Mutating a minibinder against ribonuclease VapC7

The target is the bacterial ribonuclease VapC7: MIVLDTTVLVYAKGAEHPLRDPCRDLVAAIADERIAATTTAEVIQEFVHVRARRRDRSDAAALGRVTMPNCSRRYSPSIEATSKRGLTLFETTPGLEACDAVLAAVAASAGATALVSADPAFADLSDVVHVIPDAAGMVSLLGDR

The starting binder is: DPSEEEMLRELQEIYDRARSSDNFDDALAEIADFIARNPFPSDKIRIAALIILLRAIINSPDN

Structure prediction before any mutation:
């Protein structure tokens, strides 16, 4: 079981970038149920908002400018239900945003073998294995077959 | 309060409608609405929602 964030989805459907093909491979593997993956409702909502903006503006440059439109929205009550650990991680890890802390808490609670994200903010977490979704990361997650 | 089985069925119906209409961009909006109506989804529901989302993404037009 792995956990992924919005960066994986954005690179998979974005403009040409070194991470695009690895992220496409991971997305395909999950869709085909070749690897078990989960995420948060917040990641799903963030990606749908990013995709809707691209439909409206034909904007392929969403990479690197992925913003959570409303990290603090009505979804916030679910943070409390899953996330005493997430709040602790947010308070104790500089550079980790609240939505990222919830994702890290889900990964730790699920016993995930990896949290897959292009965001370096996850690298400093001690109880979560952070994997960059590059070619080496895909060998680690999917093997070389 | 819908059961886990009803939630899984709703997710599958979203994908089935998208496939039959060849309109996977509407499926993305329907998944977001599903999540908004079910704010504390179980692990099983989050896994299923992600699979359906990714199948819709793969079948949607580039850009």
């Amino acid at each position: 079981m792995i956990v992924l964030d919005t960066t994986v989805l954005v690179y998979a459907k974005g403009a040409e970038h070194p991470l695009r093909d690895p992220c496409r491979d991971l997305v395909a593997a999950i869709a085909d149920e070749r690897i078990a993956a989960t995420t948060t409702a917040e990641v799903i909502q963030e990606f749908v908002h990013v995709r809707a903006r691209r439909r409206d503006r034909s904007d392929a440059a969403a990479l690197g400018r992925v913003t959570m439109p409303n990290c603090s929205r009505r979804y916030s009550p679910s943070i409390e239900a899953t996330s005493k650990r997430g709040l602790t991680l947010f308070e104790t890890t500089p550079g980790l945003e609240a939505c990222d802390a919830v994702l890290a808490a889900v990964a730790a609670s699920a016993g995930a073998t990896a949290l897959v994200s292009a965001d370096p903010a996850f690298a400093d977490l001690s109880d979560v294995v952070h994997v960059i979704p590059d070619a080496a990361g895909m060998v680690s997650l999917l093997g070389d077959r | 309060d819908p059961s886990e089985e009803e939630m899984l069925r709703e997710l599958q119906e979203i994908y089935d409608r998208a496939r039959s209409s060849d309109n996977f961009d509407d499926a993305l909006a329907e998944i977001a609405d599903f999540i908004a109506r079910n704010p504390f989804p179980s692990d099983k529901i989050r896994i299923a929602a992600l699979i359906i989302l990714l199948r819709a993404i793969i079948n949607s037009p580039d850009n």

All structures and effects on binding here are calculated by a model that predicts and judges the interface; none is measured.

Q: The first baseline is the starting binder. Its E30, in helix 2, has no lasting contact with the target. What does E30D do?

A: Predicted binding is about the same, so the baseline stays. D30 keeps the negative charge on a shorter side chain and is equally out of contact.

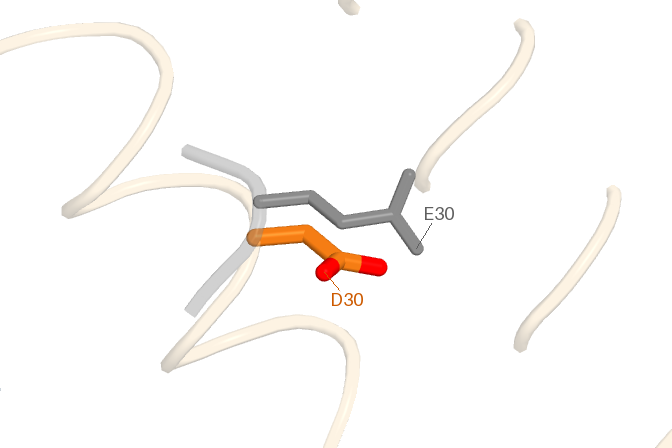
E30D, with no target residue near enough to draw; in close-ups the old side chain is gray, the new one orange and target residues blue. Here and below, any dashes link polar atoms that lie close in one sampled model; the text goes by what most predictions agree on, which may be fewer bonds.

Q: R46, in the binder's helix 3, hydrogen-bonds to the backbone of target T39. How does R46M fare?

A: The mutant is predicted to bind better and becomes the baseline. M46 gives up the hydrogen bond and lies against target T39 and T40, while binder F40 and I47 lose touch with target A81 and T38, respectively. A flexible, uncharged side chain probably fits here without the cost of partly burying a charge.

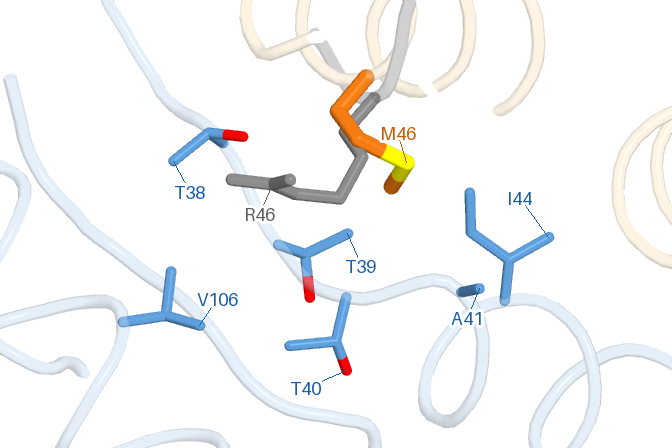
R46M beside target T38, T39, T40, A41, I44 and V106.

Q: Binder A29, in helix 2, only grazes target V48. What follows from A29E?

A: The mutation is predicted to be harmless but no help, and is dropped. E29 brushes target V48 and A52, apparently too near the interface edge for its charge to matter.

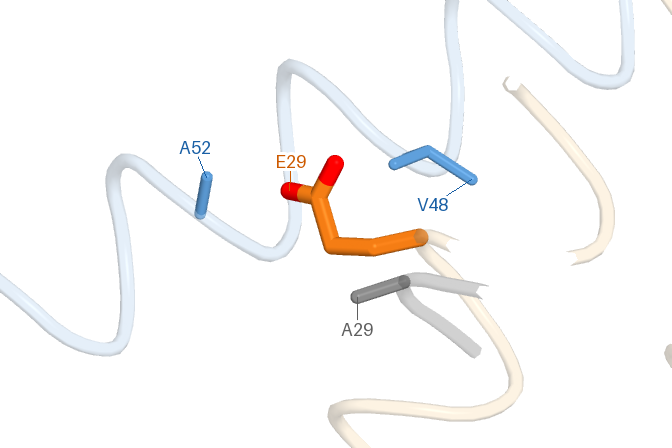
A29E with target V48 and A52.

Q: In helix 3, binder I51 rests against target E33. What about I51F?

A: The prediction hardly moves, and I51 stays. The ring reaches target A31 as well as E33, and binder M46 gains target A41, but binder R55 loses its salt bridge to E33. These changes may cancel.

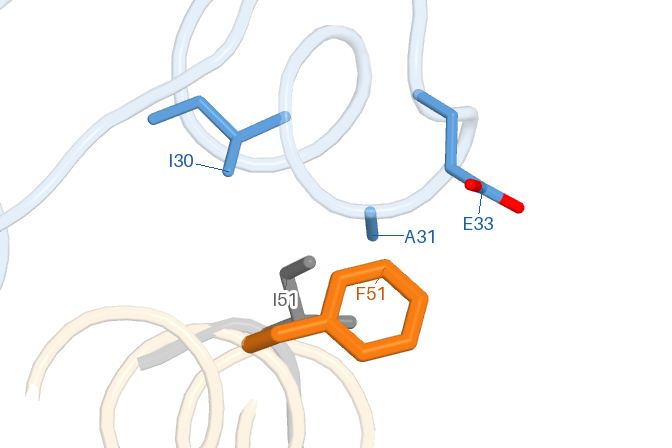
I51F near target I30, A31 and E33.

Q: Binder I31, in helix 2, lightly touches target I44. What is the effect of I31R?

A: This mutant is predicted to bind worse and is set aside. R31 finds no stable partner. Binder D26 gains a salt bridge to target R55, but binder I57 and S60 lose hydrogen bonds to target K13, as does P61 to target R51. Isoleucine may support the binder's core, so that a charge here shifts the whole pose.

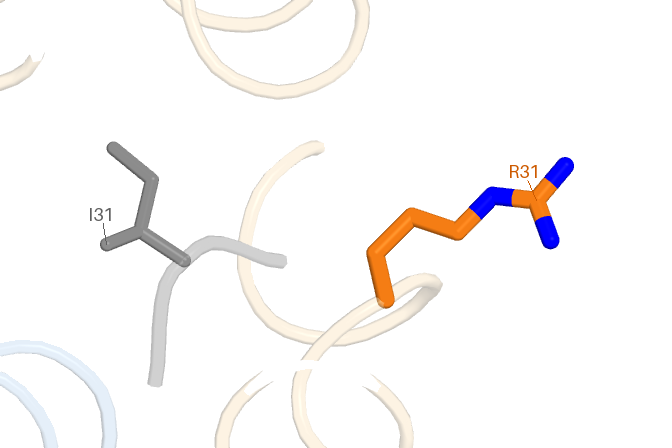
I31R, with the old binder overlaid on the new pose and no target residue near enough to draw.

Q: Binder L50, in helix 3, nestles among target L4, A37, T38 and T39. How does L50A compare with the baseline?

A: It is predicted to be harmful, so L50 remains. Alanine only skims T38 and T39 and no longer reaches L4 or A37, probably leaving a hollow that leucine filled.

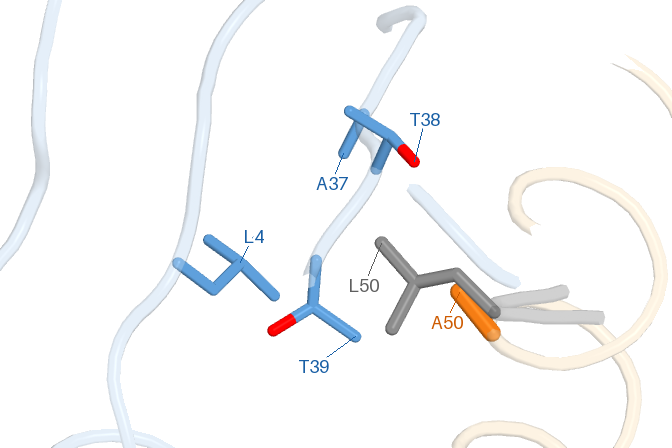
L50A with target L4, A37, T38 and T39.

Q: The baseline's M46 lies against target T39 and T40. What happens with M46Y?

A: The mutant is predicted to bind worse, and methionine is retained. Y46 hydrogen-bonds to the backbone of target T39 and A41, yet binder I47, L50 and A32 lose their contacts with target M1, L4 and V48, respectively. The stiff ring may keep its neighbours from settling onto the target.

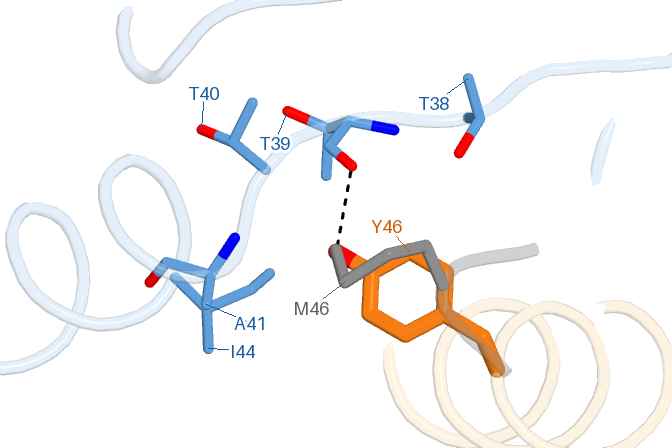
M46Y among target T38, T39, T40, A41 and I44.

Q: F40, in the loop between the binder's helices 2 and 3, now just brushes target S78. Does F40M change anything?

A: Predicted binding is essentially unchanged, and F40 is kept. M40 has no persistent target contact, although binder N63 gains a backbone hydrogen bond with target K13. Another large nonpolar residue seems to serve equally well.

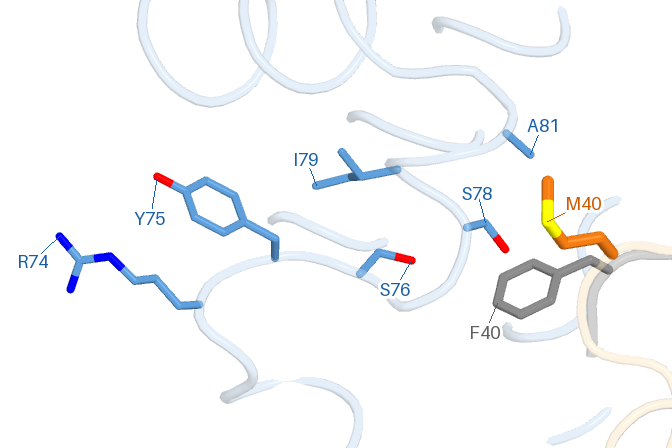
F40M near target R74, Y75, S76, S78, I79 and A81.

Q: In the same binder loop, P39 makes no regular contact with the target. What does P39R do?

A: The mutation is predicted to be neutral and is not adopted. R39 finds no partner either. Elsewhere, binder F24 gains target K13, F47 and R51, while binder A32, L53 and I57 each lose an interaction, perhaps an even trade.

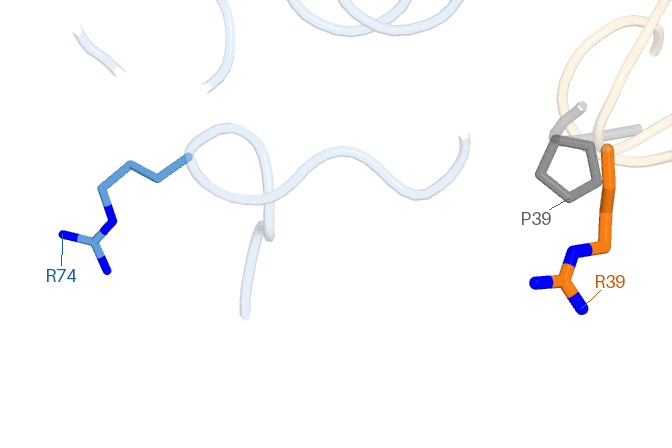
P39R with target R74.

Q: Back at binder L50, which touches target L4, A37, T38 and T39, what comes of L50Q?

A: Glutamine is predicted to be harmful, and the baseline stands. Q50 still touches A37, T38 and T39 and hydrogen-bonds to the backbone of A37 and T39, but misses L4. Binder I47 also loses target M1, and binder I57 and S60 lose their bonds to target K13. The new polar bonds apparently cannot replace leucine's nonpolar fit.

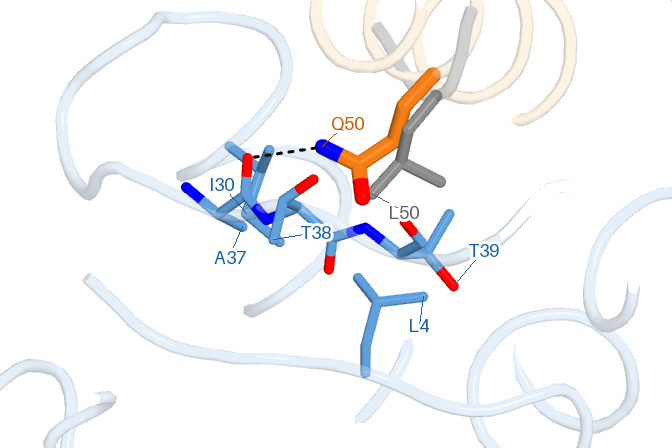
L50Q among target L4, I30, A37, T38 and T39.

Q: The baseline still has P39 in its loop, without a steady partner. How does P39A fare?

A: No real difference is predicted, so proline stays. A39 is also out of contact, and the interface shifts much as it did with arginine. Such unlike replacements suggest that this side chain matters little.

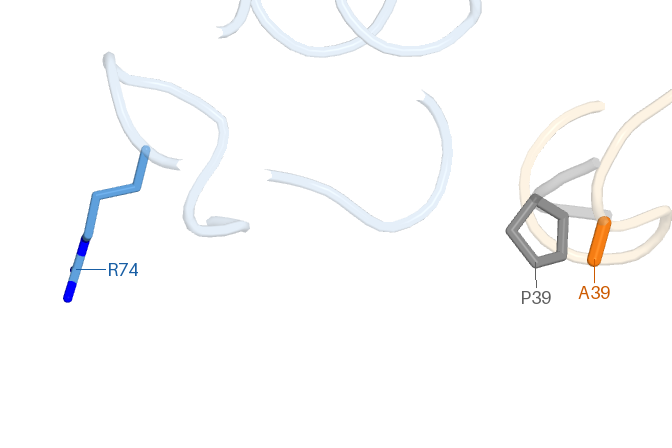
P39A with target R74.

Q: Binder L28, in helix 2, leans on target R51. What is the result of L28M?

A: The mutant is predicted to bind better and takes over as the baseline, carrying R46M and L28M. M28 leans on the same R51, so the contacts do not explain the gain. Unbranched methionine may follow the nonpolar stem of arginine more closely.

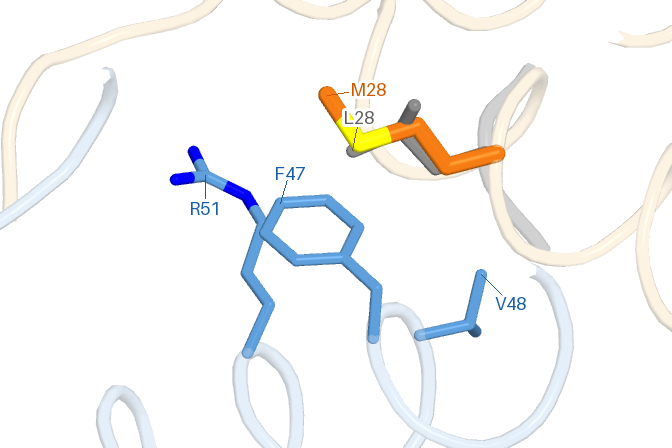
L28M beside target F47, V48 and R51.

Q: In this baseline, the binder's loop residue F40 has no consistent target contact. What about F40S?

A: The mutation is predicted to be harmful and is discarded. S40 has no such contact either, leaving the cause unclear. Since methionine was tolerated, nonpolar bulk may help hold the loop in shape.

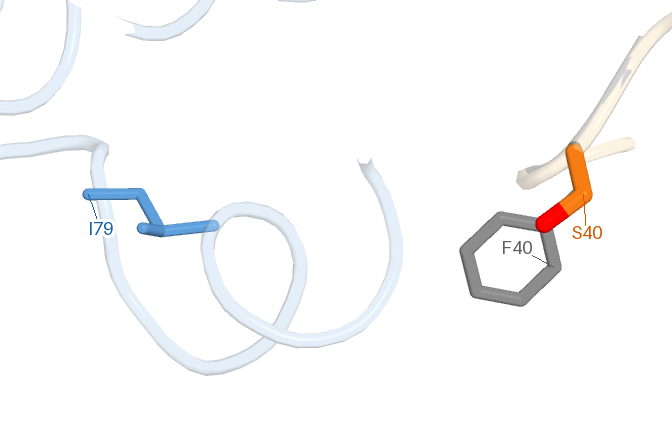
F40S near target I79.

Q: Binder M46 still rests on target T39 and T40. What does M46W do?

A: This mutant is predicted to bind worse, so M46 is kept. W46 hydrogen-bonds to target T38 and touches T39, T40, A41 and I44. However, binder I47 loses target M1, M28 loses target R51, and D25 loses its salt bridge to target R55. As with tyrosine, a bulky ring seems to make local contacts at the expense of the wider fit.

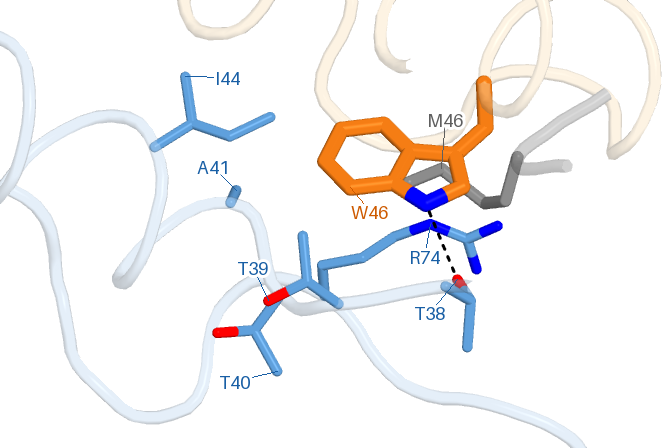
M46W among target T38, T39, T40, A41, I44 and R74.

Q: Binder A29 remains in glancing contact with target V48. How does A29V compare?

A: It is predicted to bind about as well, and alanine stays. V29 skims target V48, R65 and V66, probably too lightly to matter, as with glutamate.

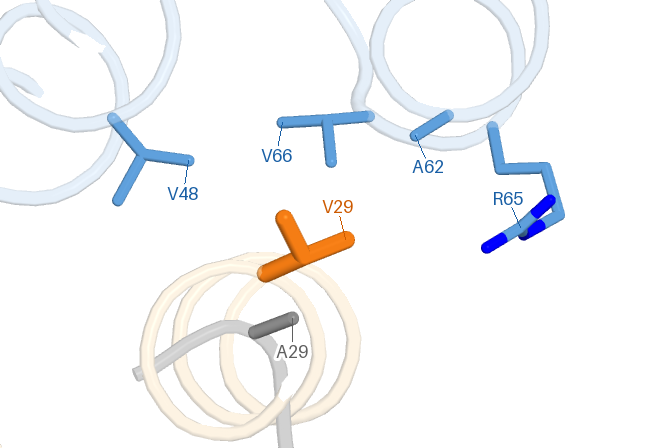
A29V near target A62, V48, R65 and V66.

Q: Binder L50 sits against target L4, A37, T38 and T39. What happens with L50I?

A: The mutant is predicted to bind far worse and is rejected. I50 keeps T38 and T39 but loses L4 and A37, and binder M46 loses target T39, though binder A32 gains a hydrogen bond to target Q45. Isoleucine matches leucine in size but branches nearer the backbone, so it may both crowd the site and fall short of L4. Every replacement tried here loses L4.

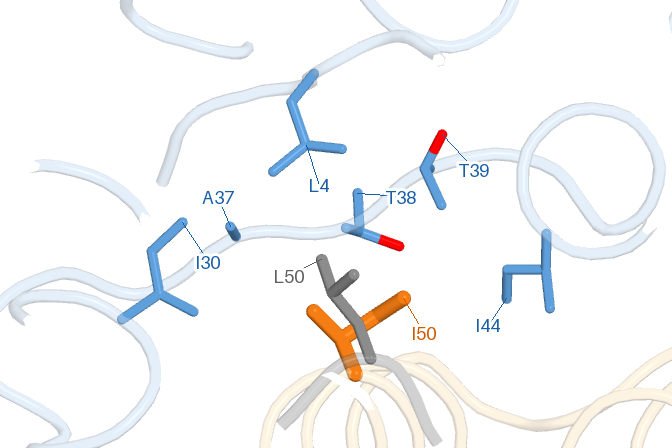
L50I among target L4, I30, A37, T38, T39 and I44.

Q: Binder I35, in helix 2, contacts target A41, I44 and Q45. What is the effect of I35L?

A: The mutation is predicted to be helpful and joins the baseline. L35 keeps A41 and I44, while Q45 now meets binder A32 instead. Leucine generally suits helices better and may let this one seat more comfortably.

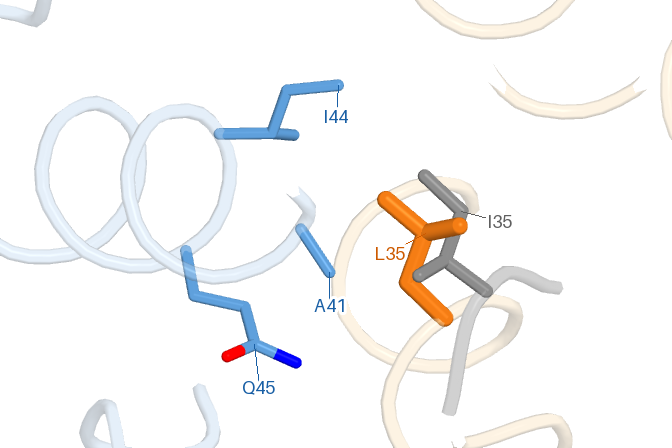
I35L with target A41, I44 and Q45.

The best design overall combines L28M, I35L and R46M, and is predicted to bind far better than the starting binder: DPSEEEMLRELQEIYDRARSSDNFDDAMAEIADFLARNPFPSDKIMIAALIILLRAIINSPDN

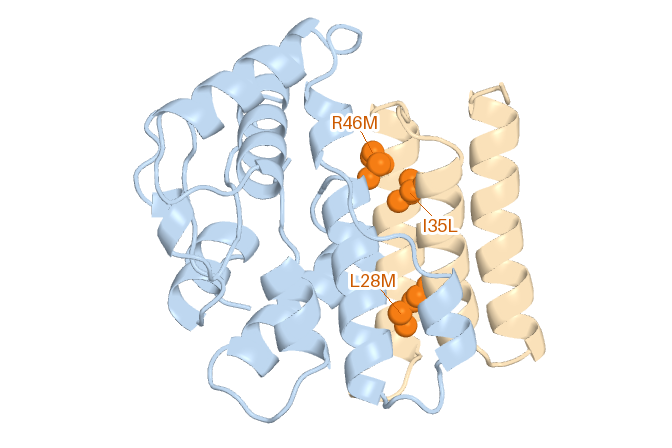
The final complex, with the target pale blue, the binder pale orange and side chains that differ from the start as orange spheres.

Against VapC7, the predictions favor well-shaped nonpolar side chains on binder helices 2 and 3. They prefer leucine at 50, reaching target L4 and A37 through T39; slim, uncharged methionine at 46, against T39 through A41; leucine at 35, against A41 and I44; and methionine at 28, along R51.

The modelled interface also rests on residues that were never varied. Binder I47, L53, L54, I57 and I58 cover target M1, I44, I30, F47 and V27. Binder D25 forms salt bridges with target R51 and R55, binder R55 with target E33, and binder D62 with target K13 and R24, while the binder's tail hydrogen-bonds to K13 and R51.

Binder positions 29, 30, 39 and 51 tolerate the mutations tried. The predictions argue against large rings at 46, arginine at 31, serine at 40, and alanine, glutamine or especially isoleucine at 50. At 46 and 50, they favor a good nonpolar fit over extra hydrogen bonds.